The site on this bacterial protein, annotated as a thymidylate synthase, presents a mixed chemical problem: its strands offer aliphatic and aromatic side chains to be covered, alongside backbone groups and acidic residues that need polar partners or water. The binder was a nanobody, numbered sequentially along its chain rather than by an antibody scheme. All structures and outcomes described here were computed, and none was checked by experiment.

Target sequence: MTRRSIPDSAMLEADGEVLATHFAEEVVVLNLRDGVYYGLEDVGARIWHLLQQPISIVGLRDALVADYDVEPTRCERDVRVLVGELAAKGLIKVREDA

Starting nanobody: QVQLVESGGGSVQAGGSLRLSCAASGQTLSNFIIGWFRQAPGKEREGVAALVWWNEETYYADSVKGRFTVSLDNAKNTVYLQMNSLKPEDTALYYCAALDLSRRTGSLNDPGAYWGQGTQVTVSA

A model of the two together, with the target as the first chain:
């Protein structure tokens, strides 16, 4: 069964009922509803920072390619994996707009 | 080991105020997040507020923003929940919980998280 991917035009943003704080070399993100947390390092922490304002998958990719000199297609794939996990844990909102 | 003791619960009329205390003992809490949770009869437990011990950042559920304030008295090892403008729907058993980020247990519901016994808040119309 194939999951539908997040559209390129969808806008992503951190959920307002999420605690985020720096601990050691990570950003710790906690969902207040169920108390589940996720630790983000390096690129993941950068992505979380970018998610503090509405941004698309393409926007995330472009910012990371500019910052890290990485291959864009691979970068986008990795971004989609992390964003998918954040959405599944209730840490971000996904707004689709045609 | 951390022990948490809640106090300050009671009965109050709508519009009233209460201050809950969560006194911690057993060890230094510098790497902890302290959360306030509540559970009303017939409902799932929900988080209402949290405080990051080392930098005092605070977070609130939308249902309590502007009415509840969480704060820390580091000298007394105590976290407070000031509840103003109370409504009947705030009636619940209130718990504090502590998550030790140095242990990385994955959730406040893990066996390694610390929980108090709870204090009852009842708000009458």
């Amino acid at each position: 069964m194939t999951r539908r991917s997040i559209p390129d035009s969808a806008m992503l943003e951190a959920d307002g009922e999420v605690l985020a704080t720096h601990f050691a070399e990570e950003v710790v993100v906690l969902n207040l509803r169920d108390g589940v947390y996720y630790g983000l390092e390096d690129v993941g922490a950068r992505i979380w920072h970018l998610l503090q304002q509405p941004i698309s998958i393409v926007g995330l990719r472009d910012a990371l390619v500019a910052d890290y000199d990485v291959e864009p297609t691979r970068c986008e794939r990795d971004v989609r994996v992390l964003v998918g996990e954040l959405a599944a844990k209730g840490l971000i909102k996904v707004r689709e707009d045609a | 080991q951390v022990q948490l003791v809640e106090s300050g619960g009671g009965s109050v009329q709508a519009g009233g105020s209460l201050r809950l205390s969560c006194a911690a003992s057993g060890q230094t809490l510098s790497n902890f997040i302290i959360g306030w949770f509540r559970q009303a009869p017939g409902k799932e437990r929900e988080g209402v507020a949290a405080l990051v011990w080392w930098n005092e950042e605070t977070y609130y559920a939308d249902s309590v923003k502007g009415r509840f304030t969480v704060s820390l008295d580091n000298a007394k090892n105590t976290v407070y929940l000031q509840m103003n403008s109370l409504k009947p729907e705030d009636t619940a058993l209130y718990y504090c919980a502590a998550l030790d980020l140095s242990r990385r247990t994955g959730s406040l519901n893990d066996p390694g998280a610390y929980w108090g016994q709870g204090t009852q808040v009842t708000v009458s119309a």

Each candidate was built from and compared with the parent sequence, the best design up to that point. Substituted positions belong to the nanobody, and their contact partners to the target.

The first candidate combined N31F, Y59L and S102W. Asn31 lay against the target's Phe23, Ser102 grazed it, and Tyr59 covered Leu19 while hydrogen-bonding to the Ala20 backbone. Predicted affinity decreased. Both new aromatics met Phe23, and Leu59 spread from Glu17 through Leu19 and onto Leu32, but the Ala20 bond and the nanobody's Ile33 contact with Leu19 disappeared. No single substitution could be blamed.

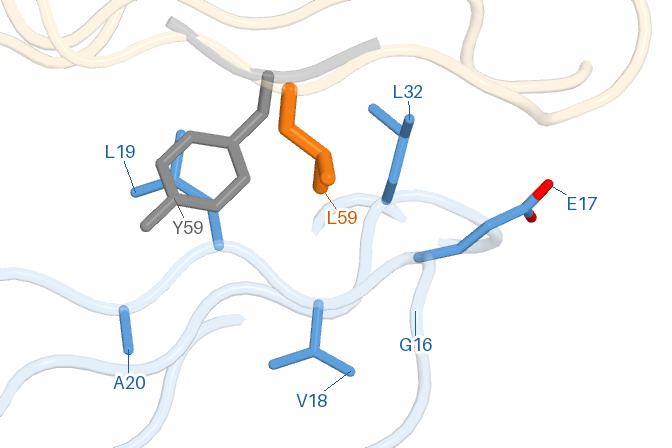
Y59L near Glu17, Leu19, Ala20 and Leu32, with the old side chain in gray, the new one in orange and target residues in blue. These views use one predicted model apiece and draw its polar contacts as dashes; the description keeps to bonds found in a majority of the models.

L99F replaced a CDR3 leucine that rested on the target's Tyr37. It was predicted to be deleterious. The ring only skimmed Gly35 and Tyr37, and the nanobody's Thr105 lost its backbone hydrogen bond to Tyr37, suggesting that a rigid aromatic fitted this space poorly.

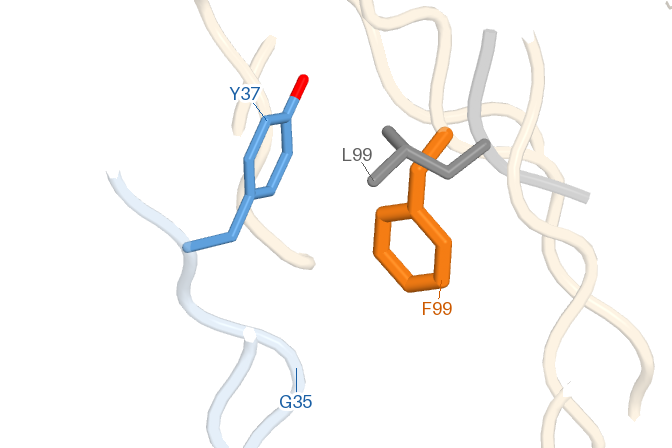
L99F beside the target's Gly35 and Tyr37.

Y59A removed the CDR2 ring that covered Leu19 and bonded to the Ala20 backbone. The calculation strongly favored it, and it entered the parent sequence. Alanine still touched Leu19 but gave up the hydrogen bond. The tyrosine's bulk had probably kept the neighboring residues from settling against this strand.

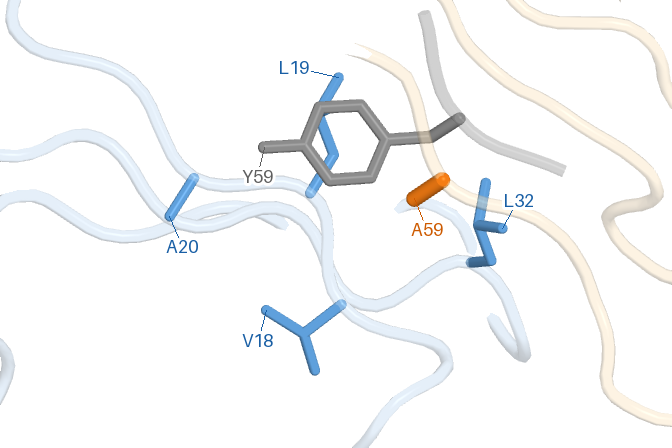
Y59A with the target's Val18, Leu19, Ala20 and Leu32.

N31T altered the CDR1 residue lying against Phe23. The change was predicted to be neutral. Threonine kept the contact, so either small polar side chain seemed adequate.

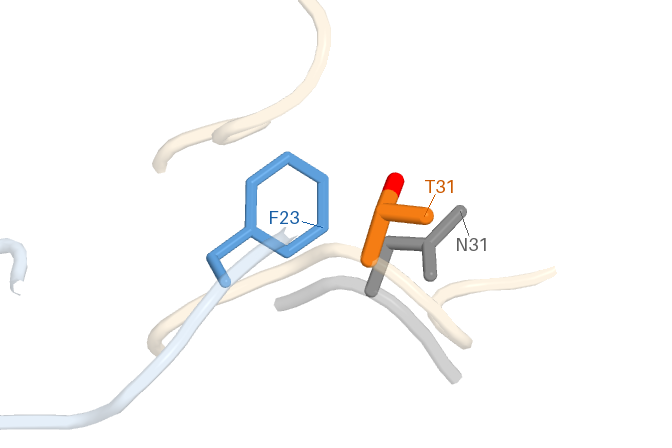
N31T beside the target's Phe23.

T105D introduced a charge where threonine now only brushed Tyr37. Predicted affinity was essentially unchanged. Aspartate remained just as peripheral, presumably leaving its carboxylate in water.

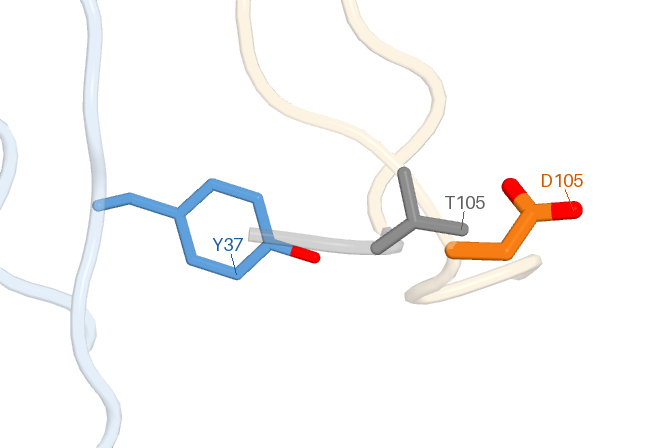
T105D beside the target's Tyr37.

W54T, L101V and S107L came together. Trp54 had covered Thr21 and Phe23, Leu101 had met Phe23 and Val28, and Ser107 had touched Val36. The set was predicted to impair binding severely. Val101 kept its partners, but Thr54 hardly reached Thr21, Leu107 left Val36, and the nanobody's Asn55 and Glu57 lost their hydrogen bonds to Thr21. Removing the broad indole was a plausible cause, though it was not tested alone.

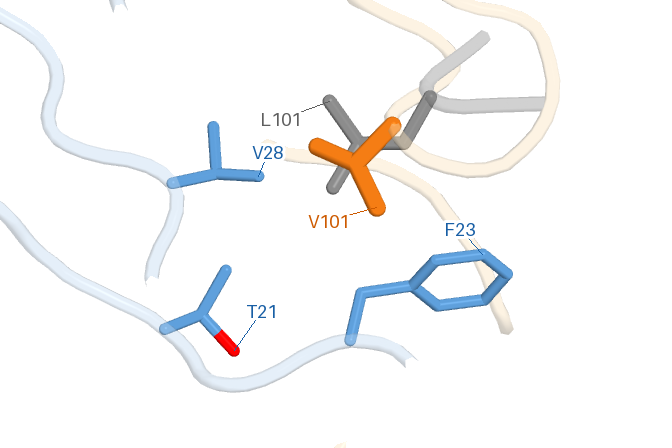
L101V with the target's Thr21, Phe23 and Val28.

The next candidate carried L99I, T105I and L108F in CDR3. Leu99 rested on Tyr37, Thr105 brushed it, and Leu108 covered Leu30 and Gly35 while pairing with the Gly35 backbone. Predicted affinity increased, and all three joined the parent sequence. Ile99 and Phe108 retained those contacts, and the Ile105 backbone hydrogen-bonded to Tyr37. Better filling of the hydrophobic patch and a steadier loop might explain the gain, which belonged to the group as a whole.

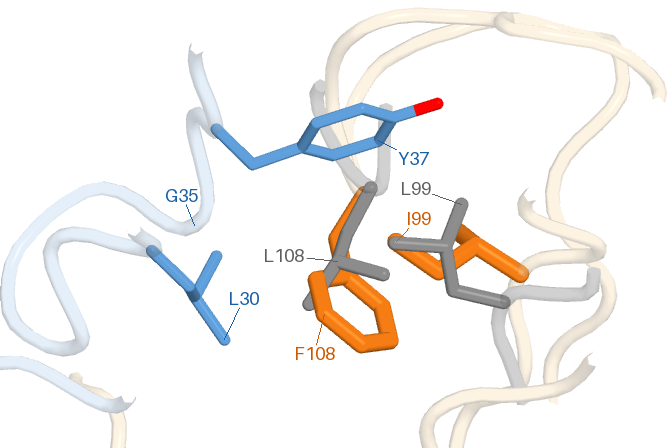
L108F and L99I with the target's Leu30, Gly35 and Tyr37.

T58F enlarged a CDR2 residue at the fringe of Leu19. The calculation showed no clear preference. The ring made no closer contact and apparently buried little additional surface.

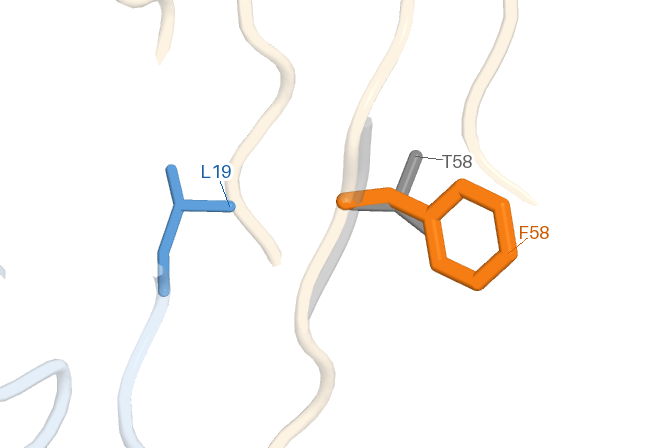
T58F near the target's Leu19.

S102D changed the serine that grazed Phe23. It was predicted to be neutral. Aspartate stayed equally marginal, as expected for a largely exposed position.

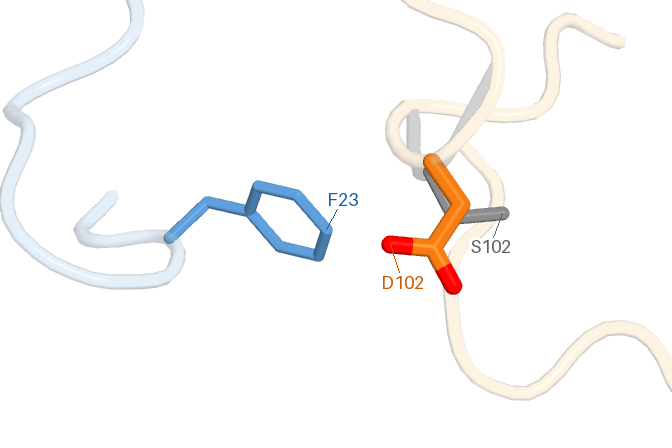
S102D near the target's Phe23.

N55Y replaced a CDR2 amide hydrogen-bonded to Thr21. The calculation strongly disfavored it. Tyrosine made only glancing contact with Thr21 and His22. The nanobody also lost the Trp54 contact with Thr21, the Arg104 salt bridge to Glu26 and a Gly106 bond to Tyr37. The ring probably both removed a polar anchor and disturbed the fit across the site.

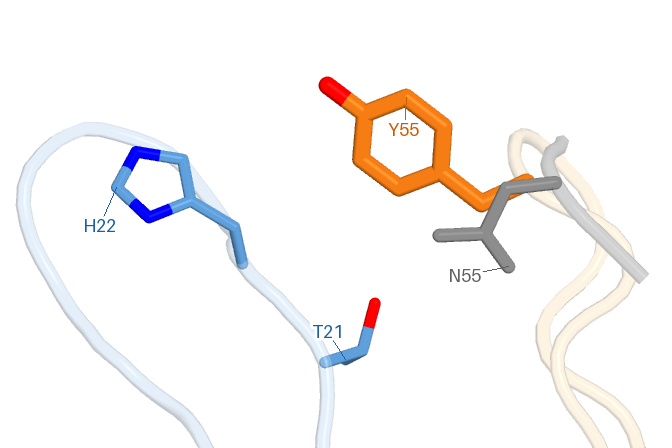
N55Y beside the target's Thr21 and His22.

I33M, L101M and R104Y were tried jointly. Ile33 touched Leu19, Leu101 spanned Phe23, Val28 and Tyr37, and Arg104 paired with Glu26. The combination was predicted to be deleterious. Met101 kept the same partners, whereas Met33 moved to Leu30 and Tyr104 found no lasting contact. Losing the salt bridge or the cover on Leu19 could each have contributed.

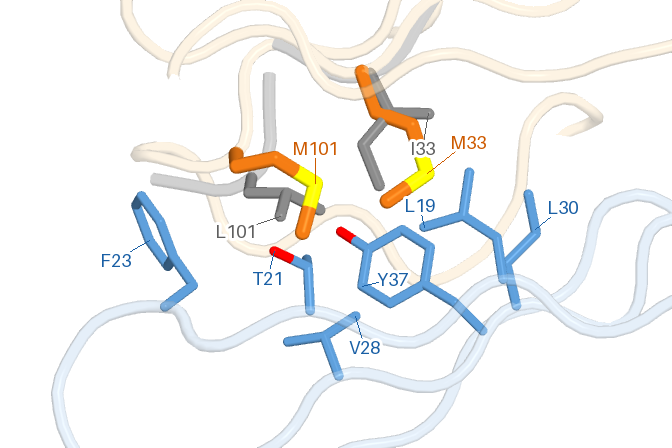
L101M and I33M among the target's Leu19, Phe23, Val28, Leu30 and Tyr37.

S107P, N109G and P111L altered the far end of CDR3, where Ser107 touched Val36, Asn109 bonded to the Asp34 backbone and Pro111 lay clear of the target. Predicted affinity fell. The backbone pairing shifted: Pro107 bonded to Gly39, Gly109 to Tyr37 and Leu111 to Gly35, while the nanobody's Ile105 and Gly106 lost bonds to Tyr37. Moving a proline and adding a glycine apparently encouraged a less favorable register.

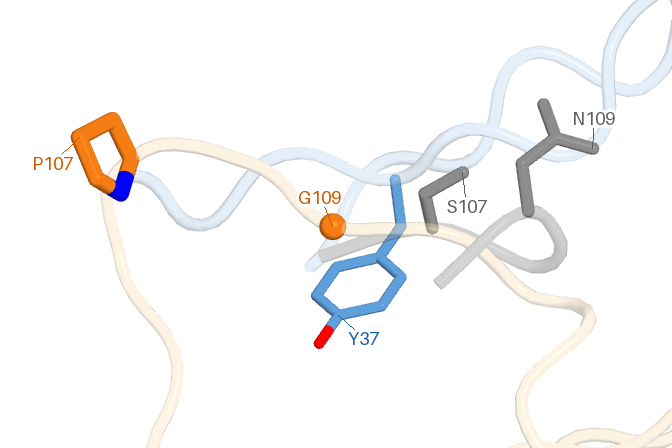
S107P and N109G near the target's Tyr37, with the old binder superposed on the new pose.

T58Y revisited the threonine on the fringe of Leu19. Predicted binding stayed about level. Like phenylalanine, tyrosine hardly engaged the target, suggesting that this position offered little leverage.

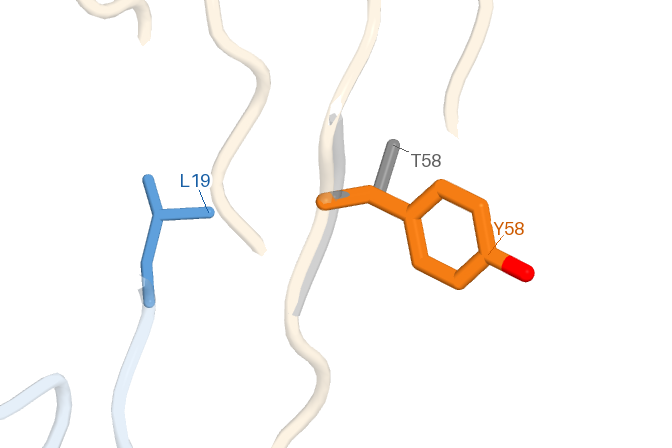
T58Y near the target's Leu19.

L101M, S102G and I105K changed the leucine spanning Phe23, Val28 and Tyr37, the serine grazing Phe23, and the isoleucine whose backbone bonded to Tyr37. They were disfavored by the calculation. Met101 and Gly102 kept similar contacts, but Lys105 leaned on Tyr37 without the bond, and the nanobody's Ile99 and Gly106 lost their hold on that tyrosine. Added flexibility may have loosened the loop.

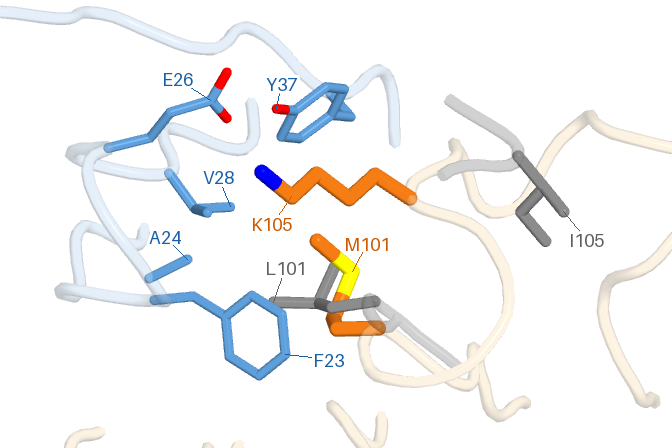
L101M and I105K with the target's Phe23, Glu26, Val28 and Tyr37.

A59Y, L101R and I105S replaced the alanine on Leu19, the leucine in the Phe23, Val28 and Tyr37 cluster, and the isoleucine bonded to Tyr37. Predicted affinity decreased sharply. Tyr59 regained the Ala20 bond, Arg101 formed a salt bridge with Glu26, and Ser105 moved to Tyr38 and Lys89. However, the nanobody's Ile33 and Val52 left Leu19. The new polar contacts evidently did not compensate, and the earlier Y59A result made the restored ring a likely contributor.

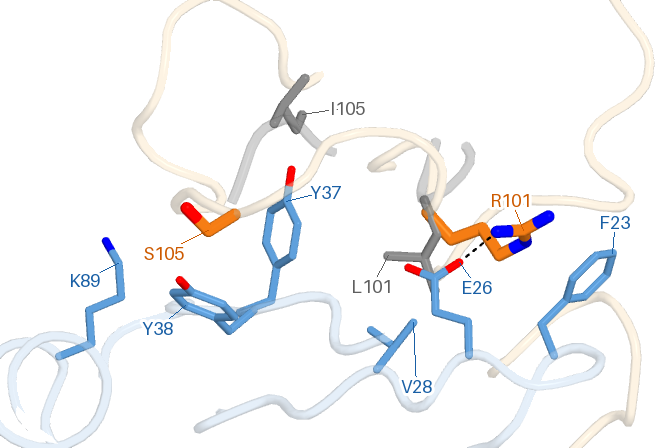
L101R and I105S with the target's Phe23, Glu26, Val28, Tyr37, Tyr38 and Lys89, with the old binder superposed on the new pose.

A59F changed only the alanine touching Leu19. It was predicted to be strongly deleterious. Phenylalanine still met Leu19, but the nanobody's Glu57 no longer lay against Thr21, Lys65 lost its bond to the Gly16 backbone, and Ile99 left Tyr37. Since this ring has no hydroxyl, bulk was the likely problem with both aromatics.

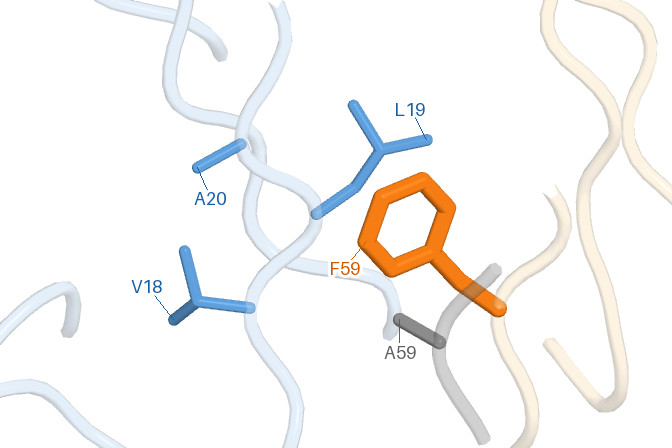
A59F with the target's Val18, Leu19 and Ala20.

I33M, V52L and A59F enlarged three residues on Leu19, of which Val52 also touched Thr21. The calculation disfavored this candidate by a wide margin. Met33 and Leu52 both left Leu19, and Phe59 extended to Thr21, where the nanobody's Trp54, Asn55 and Glu57 lost contacts. This was consistent with crowding, although A59F alone could have accounted for the result.

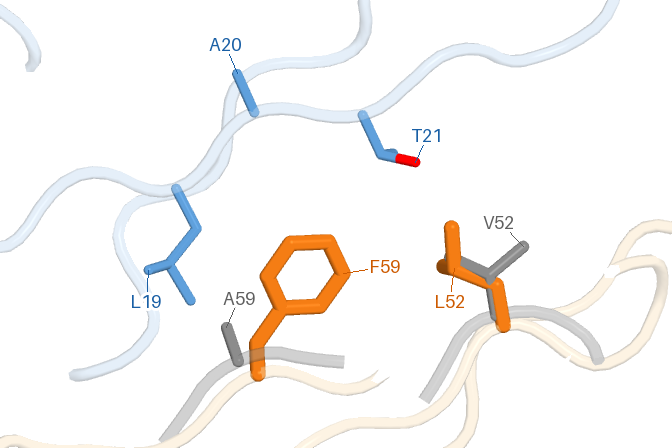
A59F and V52L with the target's Leu19, Ala20 and Thr21, with the old binder superposed on the new pose.

E57Q, R104Y and G106H altered the glutamate bonded to Thr21, the arginine paired with Glu26 and the glycine bonded to Tyr37. Together they were predicted to impair binding. Gln57 kept Thr21 and added a bond to the Ala20 backbone, but Tyr104 again lacked a partner, and His106 retained only the backbone-to-backbone pairing with Tyr37. The losses in CDR3 probably outweighed any gain in CDR2.

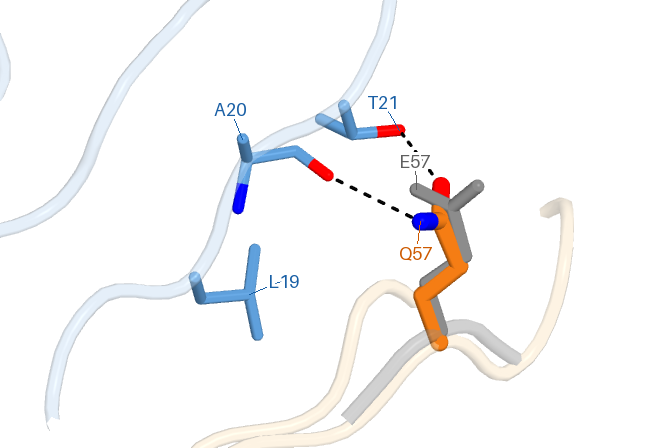
E57Q with the target's Leu19, Ala20 and Thr21.

L101M, S102M and F108W changed the leucine on Phe23, Val28 and Tyr37, the serine near Phe23, and the phenylalanine that covered Leu30 and paired with Gly35. A large drop in affinity was predicted. The methionines kept similar contacts, while Trp108 reached Asp34 but lost the Gly35 backbone bond, and contacts from the nanobody's Asn31, Trp54 and Ile99 lapsed. The indole may have been too large, although every candidate containing L101M was also disfavored.

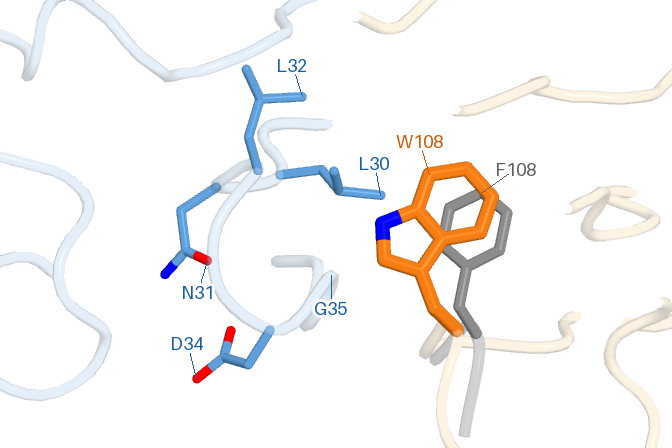
F108W with the target's Leu30, Asp34 and Gly35.

The best design overall carried Y59A, L99I, T105I and L108F. The calculation strongly favored it over the starting nanobody and modelled its interface with confidence.

Final nanobody: QVQLVESGGGSVQAGGSLRLSCAASGQTLSNFIIGWFRQAPGKEREGVAALVWWNEETAYADSVKGRFTVSLDNAKNTVYLQMNSLKPEDTALYYCAAIDLSRRIGSFNDPGAYWGQGTQVTVSA

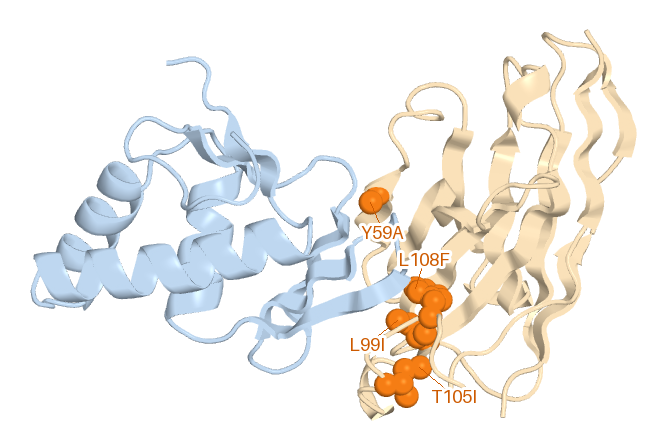
The final complex, with the target in pale blue, the binder in pale orange and side chains that differ from the start as orange spheres.

The predictions favored a compact surface against the target's Leu19, with alanine at nanobody position 59 beside Ile33 and Val52. At the target's Thr21 and Phe23, they favored keeping the broad Trp54 and the polar partners Asn55 and Glu57. In CDR3, the preferred arrangement had aliphatic Ile99 and Leu101 against the target's Tyr37, Phe108 over Leu30, Arg104 paired with Glu26, and the backbone of residues 105, 106 and 108 bonded to Tyr37 and Gly35. Many of these preferences rested on grouped substitutions, and the single changes at 31, 58, 102 and 105 made little difference. The clearest things to avoid were aromatic rings at 55, 59 and 99, followed by combinations that gave up the Glu26 salt bridge or disturbed the CDR3 backbone pairing.